# Tuning an antibody Fv against a DUF386 protein

A lysine with acidic neighbours marks the site examined here, on a DUF386 domain-containing protein from Negativicutes. All structures and changes in binding came from computation, not experiment.

Target: MIYGNIHQQETYEFLPAAIRRCLTFARTPEFAALATGSHPIEGKECFVNIASYTTKPEAECSWEAHKDYLDIHILSEGSEYIDIAFLENMKLGAYHKDSDYQEVTGKSQARVLLQPGDFLICFPEDGHKPGIAAETPAPLKKGIFKVRI

Starting antibody Fv: VH: EVQLLESGGGVVQPGGSLRLSCAASGFTISRYAMNWVRQAPGRGLEWVSAILGPQGMIYYADSVKGRFTISRDNSKNTLYLQMNSLRAEDTAVYYCAKGKGTPVSEGQLTPLDYWGQGTLVTVSS VL: DIVMTQSPLSLPVTPGEPASISCRSSQSLVDPRDRNLLDWYLQKPGQSPQLLIYLASKRASGVPDRFSGSGSGTDFTLKISRVEAEDVGVYYCMQYLNNRITFGQGTRLEIK

The two are predicted to dock like this:
Amino acid sequence: MIYGNIHQQETYEFLPAAIRRCLTFARTPEFAALATGSHPIEGKECFVNIASYTTKPEAECSWEAHKDYLDIHILSEGSEYIDIAFLENMKLGAYHKDSDYQEVTGKSQARVLLQPGDFLICFPEDGHKPGIAAETPAPLKKGIFKVRI
Amino acid sequence: EVQLLESGGGVVQPGGSLRLSCAASGFTISRYAMNWVRQAPGRGLEWVSAILGPQGMIYYADSVKGRFTISRDNSKNTLYLQMNSLRAEDTAVYYCAKGKGTPVSEGQLTPLDYWGQGTLVTVSS
Amino acid sequence: DIVMTQSPLSLPVTPGEPASISCRSSQSLVDPRDRNLLDWYLQKPGQSPQLLIYLASKRASGVPDRFSGSGSGTDFTLKISRVEAEDVGVYYCMQYLNNRITFGQGTRLEIK
């Protein structure tokens, strides 16, 4: 997993080109203006899900992981905590192939705060629990970029 | 076994309010897309609203946006539709429908694999 | 909004004969994962709708193999190879791309 900010361009030049294209798009006004839903970026290799929801207490949030795509979570509005853990330290539930969704349970190893412009990259081995309220439940808008593995 | 049971339908005057409930069993509603779909008498199907997955992301049809509120109570495994400022054109059978097969965490709509029996809402003076 | 247009709106058939229903969308229903986000539903008289076909071509659990779906992009077809009396009802196509669901107007299948 990689936690950073989209405006630190030089810092992330080492990343694969597919990821760097997502970070570049995230800096544009076009990204901030995208409607909720799924939007293509590059054929099957990359797309973004624009999500808008209200954060919740940690106990009401769920762990997840993915096998076919890595995630890049980038906030455009609001804030959230995302709990993270290495998947090998977690208990795996059912895997849902249609949505590329791995059920996960276990203890958090770390927590990151995402604010507008912050990103978190979650690889297939990275369990994550998004949507946690930073203070009180509040609305957010974010892009969840999907890059094919 | 998946079951969906709608309730709360009835007769209401224009401008009035009504709250529909959908009691779900056999699955955890907070992990799936949950939908309201309506059908006016003798007419086709019209999607109304959805609330999606663990994050609870919400979509509305334009015809109900600002007047209807979808919600859920995960402790009761129950979906709700609060309907305000009701109009004659809101007269319909309202169905609760479950999203197919997979937990939805990222705001994607899904096929509707289980439907309730429906509850009738009549808006008339 | 994505407009879904079905044809025909009324379809009288003789039992044992094939039937075909067309659905056309005002824009492509292909998502970034190259899936066609188009389903077919049947509402039998006096019943709730039921899922027949999802992702344009996949049969839902318990649906007889005489039902098949095909098509891509904007043009989709539901076929019934041999119509039976229990197939009577209204057939709807449904799209679920992005943040809204829309249905076709429905096709009423009746026995001649």
């Amino acid at each position: 997993m990689i936690y950073g900010n989209i405006h630190q361009q030089e810092t992330y030049e080492f990343l694969p080109a597919a990821i760097r294209r997502c970070l570049t798009f995230a800096r544009t006004p076009e990204f901030a203006a995208l409607a909720t839903g799924s939007h293509p970026i590059e054929g099957k290799e990359c797309f973004v899900n624009i999500a808008s929801y209200t954060t919740k207490p940690e106990a009401e949030c769920s762990w997840e992981a993915h096998k076919d795509y890595l995630d890049i979570h980038i906030l455009s509005e609001g804030s959230e905590y995302i709990d993270i853990a290495f998947l090998e330290n977690m208990k795996l539930g059912a895997y849902h192939k249609d949505s590329d969704y791995q059920e996960v349970t276990g203890k958090s190893q770390a927590r990151v705060l995402l604010q507008p412009g912050d990103f978190l990259i979650c690889f297939p081995e990275d369990g994550h629990k998004p949507g946690i309220a930073a203070e009180t439940p509040a609305p957010l808008k974010k892009g969840i970029f999907k890059v094919r593995i | 076994e998946v079951q969906l049971l709608e309730s709360g339908g009835g007769v209401v005057q224009p401008g009035g309010s009504l709250r529909l409930s959908c009691a779900a069993s056999g699955f955890t509603i907070s992990r799936y897309a949950m939908n309201w779909v309506r059908q006016a008498p003798g007419r086709g199907l019209e999607w109304v609203s959805a609330i999606l997955g663990p994050q609870g992301m919400i979509y509305y049809a334009d015809s109900v946006k600002g007047r209807f509120t979808i919600s859920r109570d995960n402790s009761k495994n129950t979906l709700y539709l609060q309907m305000n400022s009701l109009r004659a054109e809101d007269t319909a059978v309202y169905y609760c429908a479950k999203g197919k097969g997979t937990p939805v965490s990222e705001g994607q709509l899904t096929p509707l694999d289980y439907w309730g029996q429906g509850t009738l809402v009549t808006v008339s003076s | 909004d994505i407009v879904m247009t079905q044809s025909p709106l009324s379809l009288p058939v003789t039992p044992g004969e094939p039937a075909s229903i067309s659905c056309r969308s005002s824009q492509s229903l292909v998502d970034p994962r190259d899936r066609n986000l188009l389903d077919w539903y049947l509402q039998k008289p006096g019943q709730s709708p039921q899922l027949l076909i999802y992702l344009a071509s996949k049969r839902a659990s318990g649906v007889p193999d005489r039902f098949s779906g095909s098509g891509s992009g904007t043009d989709f077809t539901l076929k019934i190879s041999r119509v039976e009396a229990e197939d009577v009802g209204v057939y709807y196509c449904m799209q679920y791309l992005n943040n809204r669901i829309t249905f076709g107007q429905g096709t009423r299948l009746e026995i001649k």

Residues are numbered sequentially along each chain. Each mutant was built on, and compared with, the best design so far, called the template.

## Mutant 1

Computationally, the binder carrying heavy-chain Glu106Asn bound less well than the template. In CDR-H3, the glutamate had formed a salt bridge with target Lys146, hydrogen-bonded to Asn49 and packed against Ile144. Asparagine kept only packing with Asn49. In this loop, those losses apparently outweighed relief from the like charges of target Glu64 and Asp71.

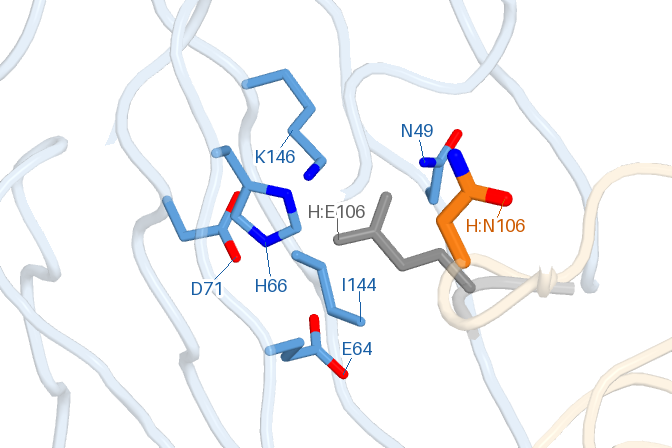
Heavy-chain Glu106Asn near target Asn49, Glu64 and Lys146, with the old side chain gray, the new one orange and target residues blue. Only one of the repeated predictions is pictured each time, with dashes for its possible hydrogen bonds; some don't hold up in repeat predictions, and the text doesn't count them.

## Mutant 2

For heavy-chain Arg31Lys, the predicted result was a gain in binding. This CDR-H1 swap preserved the positive charge, but a salt bridge with target Glu103 dwindled to a marginal contact, so the contacts did not explain the gain. The mutant became the template.

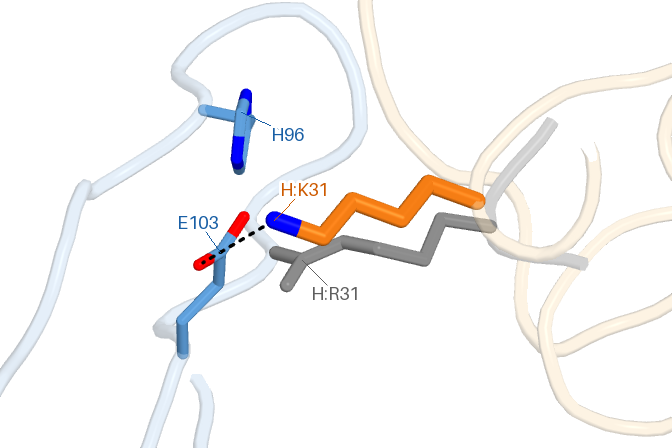
Heavy-chain Arg31Lys with target His96 and Glu103.

## Mutant 3

With light-chain Arg35Met, predicted affinity held about level. The CDR-L1 arginine had only grazed target Asp98, and methionine made no lasting contact, suggesting that the charge contributed little. The template stayed.

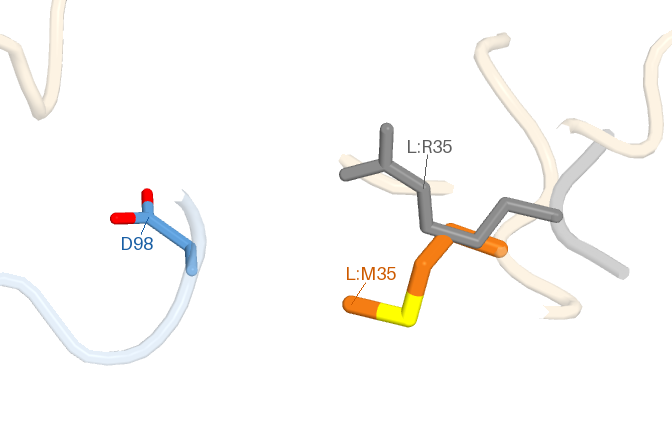
Light-chain Arg35Met with target Asp98.

## Mutant 4

The binder carrying heavy-chain Tyr59Asn + light-chain Arg33Glu + light-chain Asn98Gly compared unfavorably with the template in predicted binding. Light-chain Glu33 in CDR-L1 still lay against target Phe47 but lacked arginine's hydrogen bond to the Asp98 backbone, which a carboxylate cannot donate. This was a plausible cause, though not an isolated one; the other swaps altered only faint contacts.

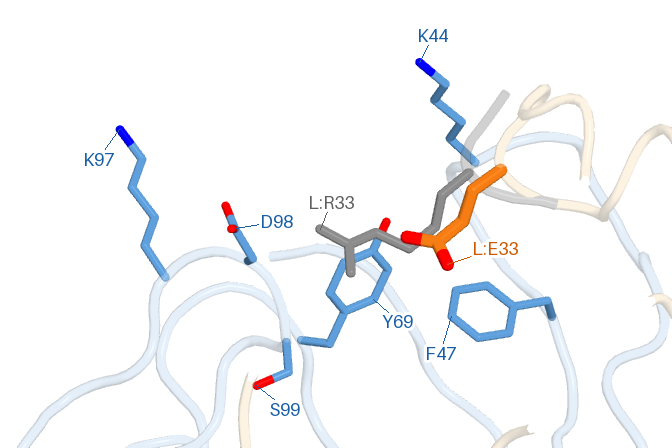
Light-chain Arg33Glu with target Phe47, Tyr69 and Asp98.

## Mutant 5

For heavy-chain Pro54Arg + light-chain Asp34Tyr + light-chain Asn99Ser, the computed result was a loss in binding. Heavy-chain Arg54 in CDR-H2 kept proline's contacts and added a hydrogen bond to target Tyr101. However, light-chain Tyr34 gave up the salt bridge to target Lys44, and the shorter light-chain Ser99 in CDR-L3 lost its hydrogen bonding to target Thr36. The new contact apparently did not compensate.

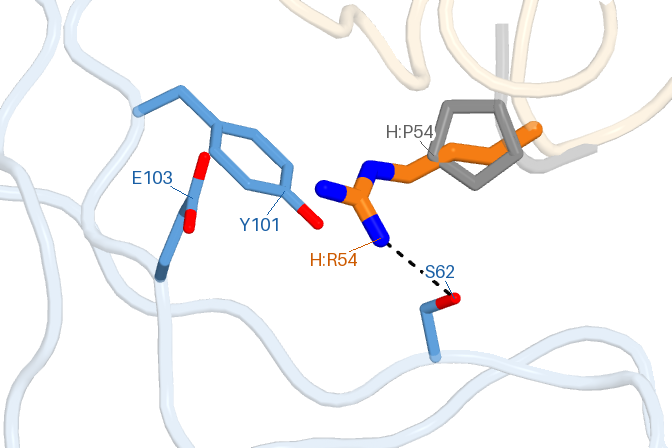
Heavy-chain Pro54Arg with target Ser62, Tyr101 and Glu103.

## Mutant 6

When heavy-chain Gln108Val + light-chain Pro32Asp + light-chain Leu37Val were introduced, predicted affinity fell sharply, and the complex could not be modelled reliably. Light-chain Pro32 had nestled against target Ser38, Pro40 and Phe47, a largely nonpolar patch likely to disfavor a carboxylate. The other replaced residues had little or no target contact, but might have supported the loops.

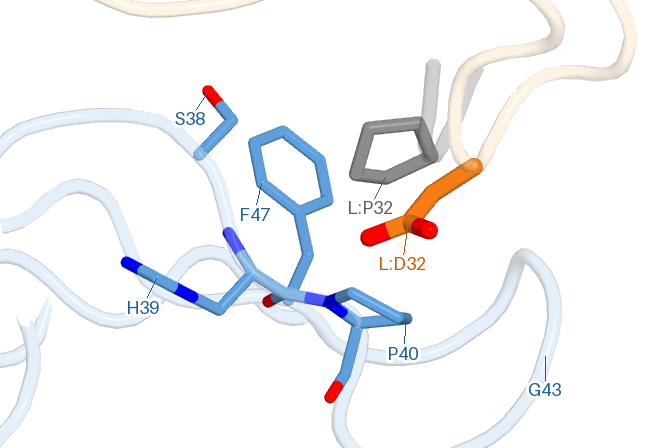
Light-chain Pro32Asp, laid onto the template's pose, with target Ser38, Pro40 and Phe47.

## Mutant 7

Computationally, heavy-chain Met57Leu + Thr102Trp + Ser105Tyr bound far less well than the template, with no dependable binding geometry. Heavy-chain Met57 had rested on target Thr36, Ala51 and Ser52. In CDR-H3, Thr102 had touched target His96, and Ser105 had hydrogen-bonded to target Glu64. Aromatic rings in place of these small side chains may have crowded the interface.

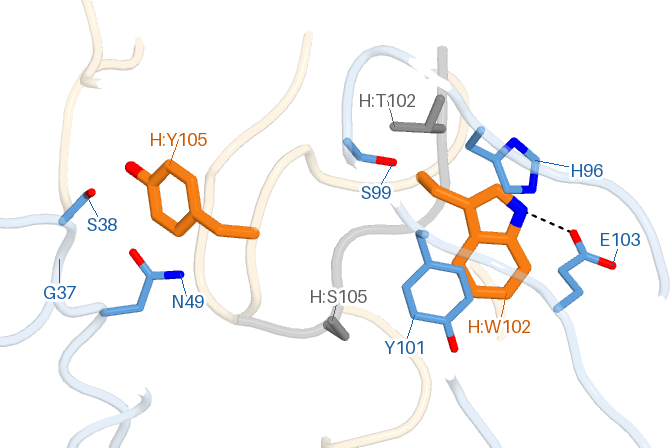
Heavy-chain Thr102Trp and Ser105Tyr with target Asn49, His96 and Tyr101.

## Mutant 8

For heavy-chain Tyr59Ser + heavy-chain Pro103Ser + light-chain Arg35Met, the prediction was a gain in binding. Neither serine held a steady target contact, so proline's packing on target His96 and Tyr101 was lost, while light-chain Met35 merely brushed target Asp98. New hydrogen bonds joined heavy-chain Thr102 to target His96 and Ser99, and heavy-chain Gln55 to the target Pro130 backbone. The loops may have settled differently. All three swaps entered the template.

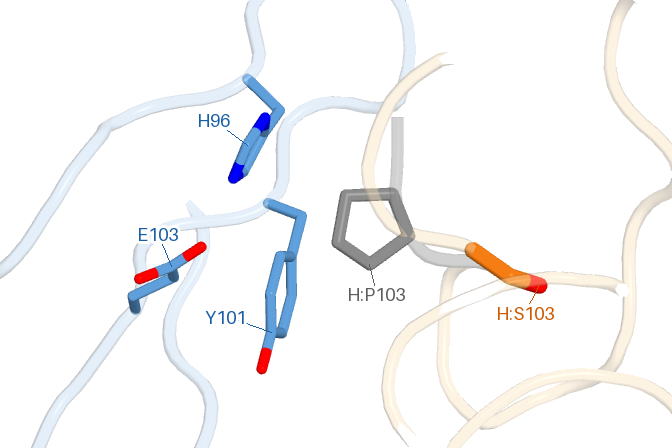
Heavy-chain Pro103Ser with target His96, Tyr101 and Glu103.

## Mutant 9

With heavy-chain Thr102Arg + heavy-chain Glu106Arg + light-chain Asn99Pro, predicted affinity dropped steeply, and the binder's placement became uncertain. The heavy-chain swaps replaced the threonine bonded to target His96 and reversed the charge facing target Lys146, so crowding and repulsion were both plausible. Light-chain Asn99 had been only lightly engaged.

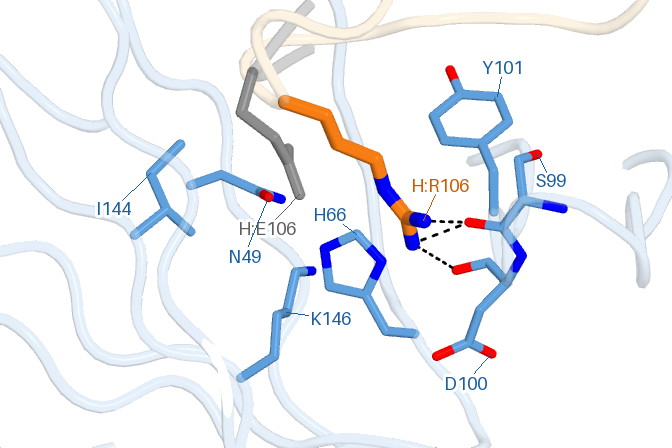
Heavy-chain Glu106Arg with target Asn49, Ile144 and Lys146.

## Mutant 10

The binder carrying heavy-chain Ser105Asp + light-chain Arg33Lys + light-chain Asn98Val was computed to bind far less well. Heavy-chain Asp105 traded a hydrogen bond with target Glu64 for a salt bridge with Lys146, while heavy-chain Glu106 lost its hold on target Asn49 and Ile144. Light-chain Lys33 lacked arginine's bonds to the target backbone at Lys97 and Asp98, and light-chain Val98 lost a faint contact. An added ion pair was seemingly a poor exchange for these hydrogen bonds.

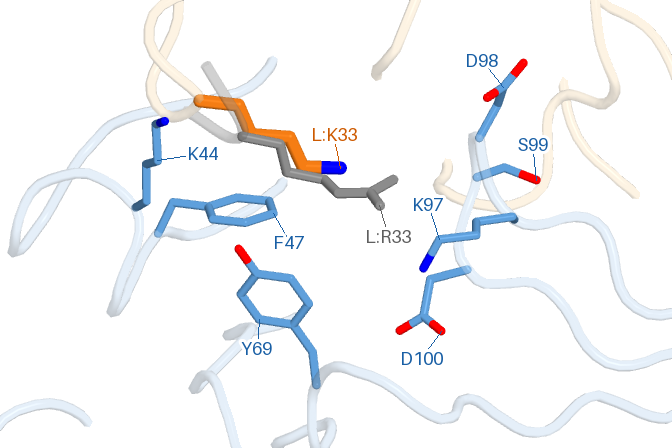
Light-chain Arg33Lys with target Phe47, Lys97 and Asp98.

## Mutant 11

For heavy-chain Pro54Gly, the predicted result was a loss in binding. Glycine kept the backbone hydrogen bond to target Lys56 but no longer packed against Ser62, and heavy-chain Glu106 lost its bond to target Asn49. The proline ring probably supplied both contact surface and loop stiffness.

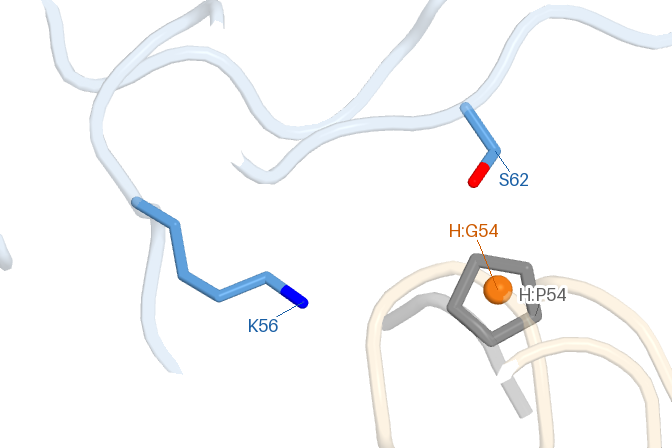
Heavy-chain Pro54Gly with target Lys56 and Ser62.

## Mutant 12

When heavy-chain Ser59Tyr + Gly101Pro + Glu106Asn were introduced, predicted affinity rose greatly. Heavy-chain Pro101 packed against target His96 and Tyr101, where glycine had made no steady contact. Heavy-chain Asn106 gave up the salt bridge to target Lys146 but escaped the like charge of Glu64, and it hydrogen-bonded to Asn49 and the Ser99 backbone. The restored heavy-chain Tyr59 only grazed target Thr36.

Nearby, heavy-chain Ser103 came to rest on target Glu64 and Tyr101. Glu106Asn alone had hurt in mutant 1, so its effect seemed to depend on context, perhaps on a reshaped CDR-H3. No single swap could be credited, and all three entered the template.

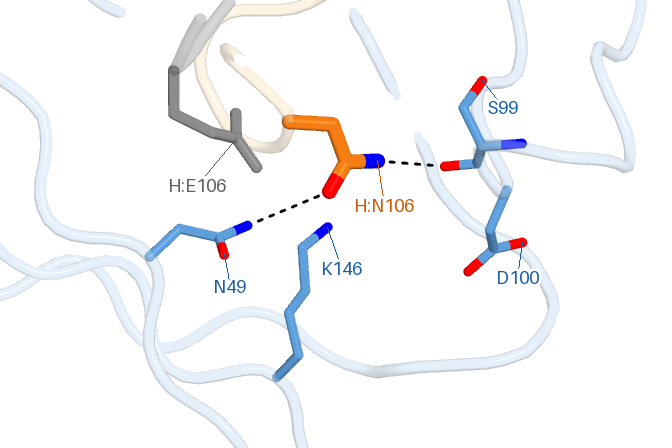
Heavy-chain Glu106Asn, with the preceding binder laid onto this mutant's pose, near target Asn49, Ser99 and Lys146.

## Mutant 13

Computationally, heavy-chain Ser103Lys bound far less well than the template. Lysine kept serine's packing and also reached target His66 and the Ser99 backbone. Yet heavy-chain Asn106 lost its hydrogen bonds, as did heavy-chain Pro54 at target Lys56. The long side chain apparently made its contacts by displacing others.

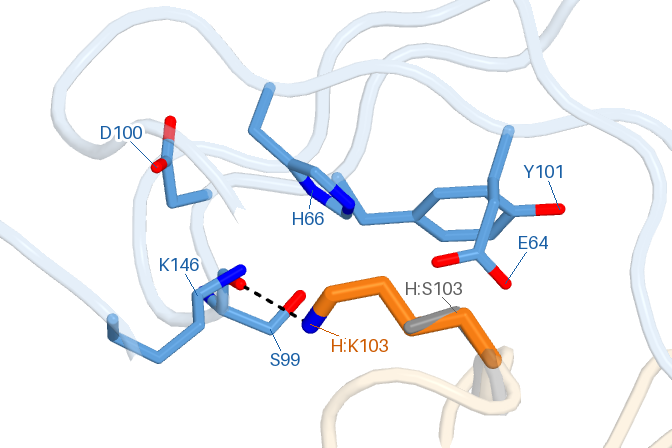
Heavy-chain Ser103Lys with target Glu64, His66, Ser99 and Tyr101.

## Mutant 14

For light-chain Asp34Trp, the prediction was roughly equal binding. Tryptophan lay against target Lys44 as aspartate had, suggesting a tolerant position. Light-chain Asn99 gained a hydrogen bond to target Thr36, while heavy-chain Asn106 lost its bond to target Asn49. The template was retained.

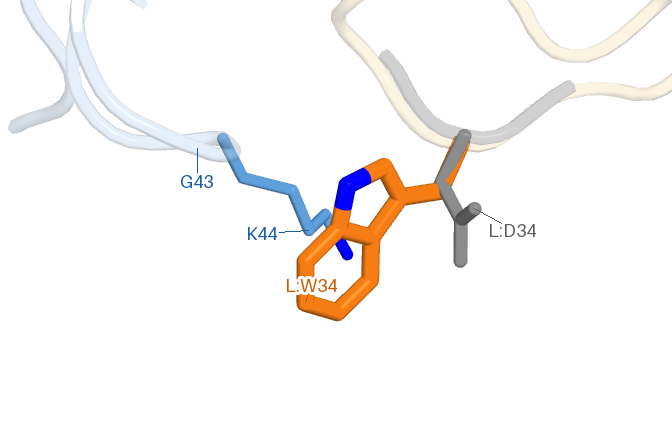
Light-chain Asp34Trp with target Gly43 and Lys44.

## Mutant 15

With heavy-chain Lys31Tyr + heavy-chain Ser103Ala + light-chain Arg33Leu, predicted affinity fell sharply. Heavy-chain Tyr31 touched target Ser62 instead of pairing with Glu103, as lysine had in this template. Light-chain Leu33 kept the packing on target Phe47 and Tyr69 but could not bond to the Asp98 backbone. Heavy-chain Ala103 packed as serine had, making the lost polar contacts the likelier cause.

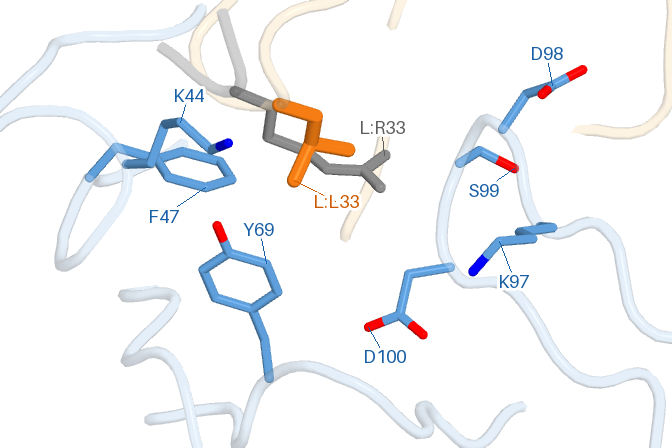
Light-chain Arg33Leu with target Phe47, Tyr69 and Asp98.

## Mutant 16

The binder carrying heavy-chain Leu112Phe was predicted to bind comparably to the template. Neither side chain at this CDR-H3 position steadily contacted the target, consistent with the lack of effect. The swap was not kept.

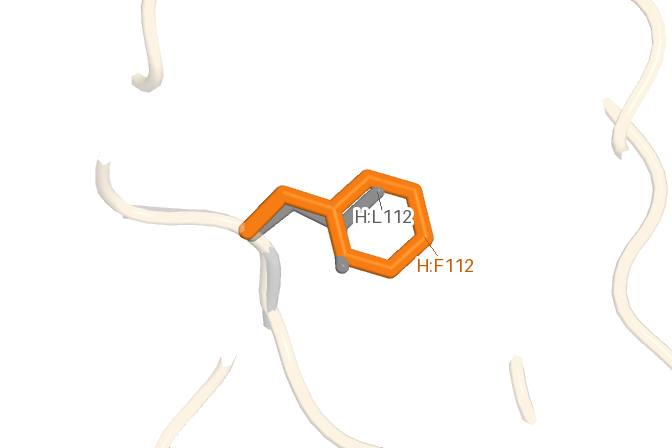
Heavy-chain Leu112Phe, with no target residue near enough to be drawn.

## The final design

Mutant 12 was the best overall, with a confidently modelled interface and predicted binding far better than at the start. It carried heavy-chain Arg31Lys + Gly101Pro + Pro103Ser + Glu106Asn and light-chain Arg35Met.

Final sequence: VH: EVQLLESGGGVVQPGGSLRLSCAASGFTISKYAMNWVRQAPGRGLEWVSAILGPQGMIYYADSVKGRFTISRDNSKNTLYLQMNSLRAEDTAVYYCAKGKPTSVSNGQLTPLDYWGQGTLVTVSS VL: DIVMTQSPLSLPVTPGEPASISCRSSQSLVDPRDMNLLDWYLQKPGQSPQLLIYLASKRASGVPDRFSGSGSGTDFTLKISRVEAEDVGVYYCMQYLNNRITFGQGTRLEIK

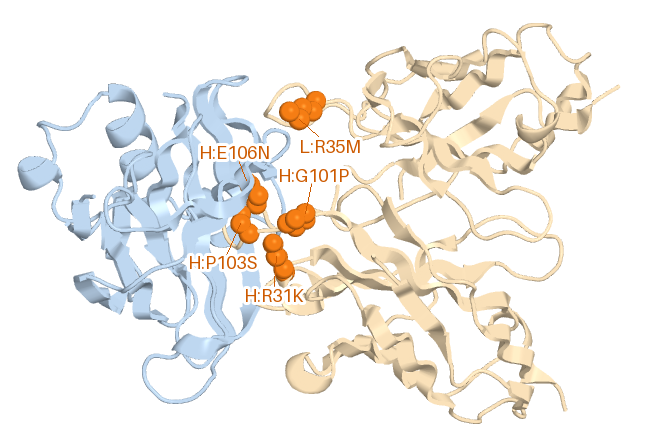
The final complex, with the target pale blue, the binder pale orange and side chains that differ from the start as orange spheres.

## What the target wants

The predictions favored a CDR-H3 of compact, uncharged residues at the centre of the site. Heavy-chain Pro101 covered target His96 and Tyr101, Ser103 fitted against target Glu64 and Tyr101, and Val104 met target Tyr53 and Pro130. Heavy-chain Ser105 hydrogen-bonded to target Glu64, His66 and Lys146, and Asn106 to target Asn49 and Ser99.

Around this core, the models favored heavy-chain Lys31 near target Glu103, heavy-chain Pro54 against target Ser62, and light-chain Pro32 on target Pro40 and Phe47. Light-chain Arg33 combined aromatic packing with a bond to the target Asp98 backbone, which none of its replacements reproduced. Light-chain positions 34 and 35 and heavy-chain position 112 tolerated the single swaps tried.

The predictions argued most directly against lysine at heavy-chain 103 and glycine at heavy-chain 54. Less certainly, because the swaps came in groups, they disfavored bulky or charged residues at heavy-chain 102 and 105, arginine at heavy-chain 106, aspartate at light-chain 32 and replacement of light-chain Arg33.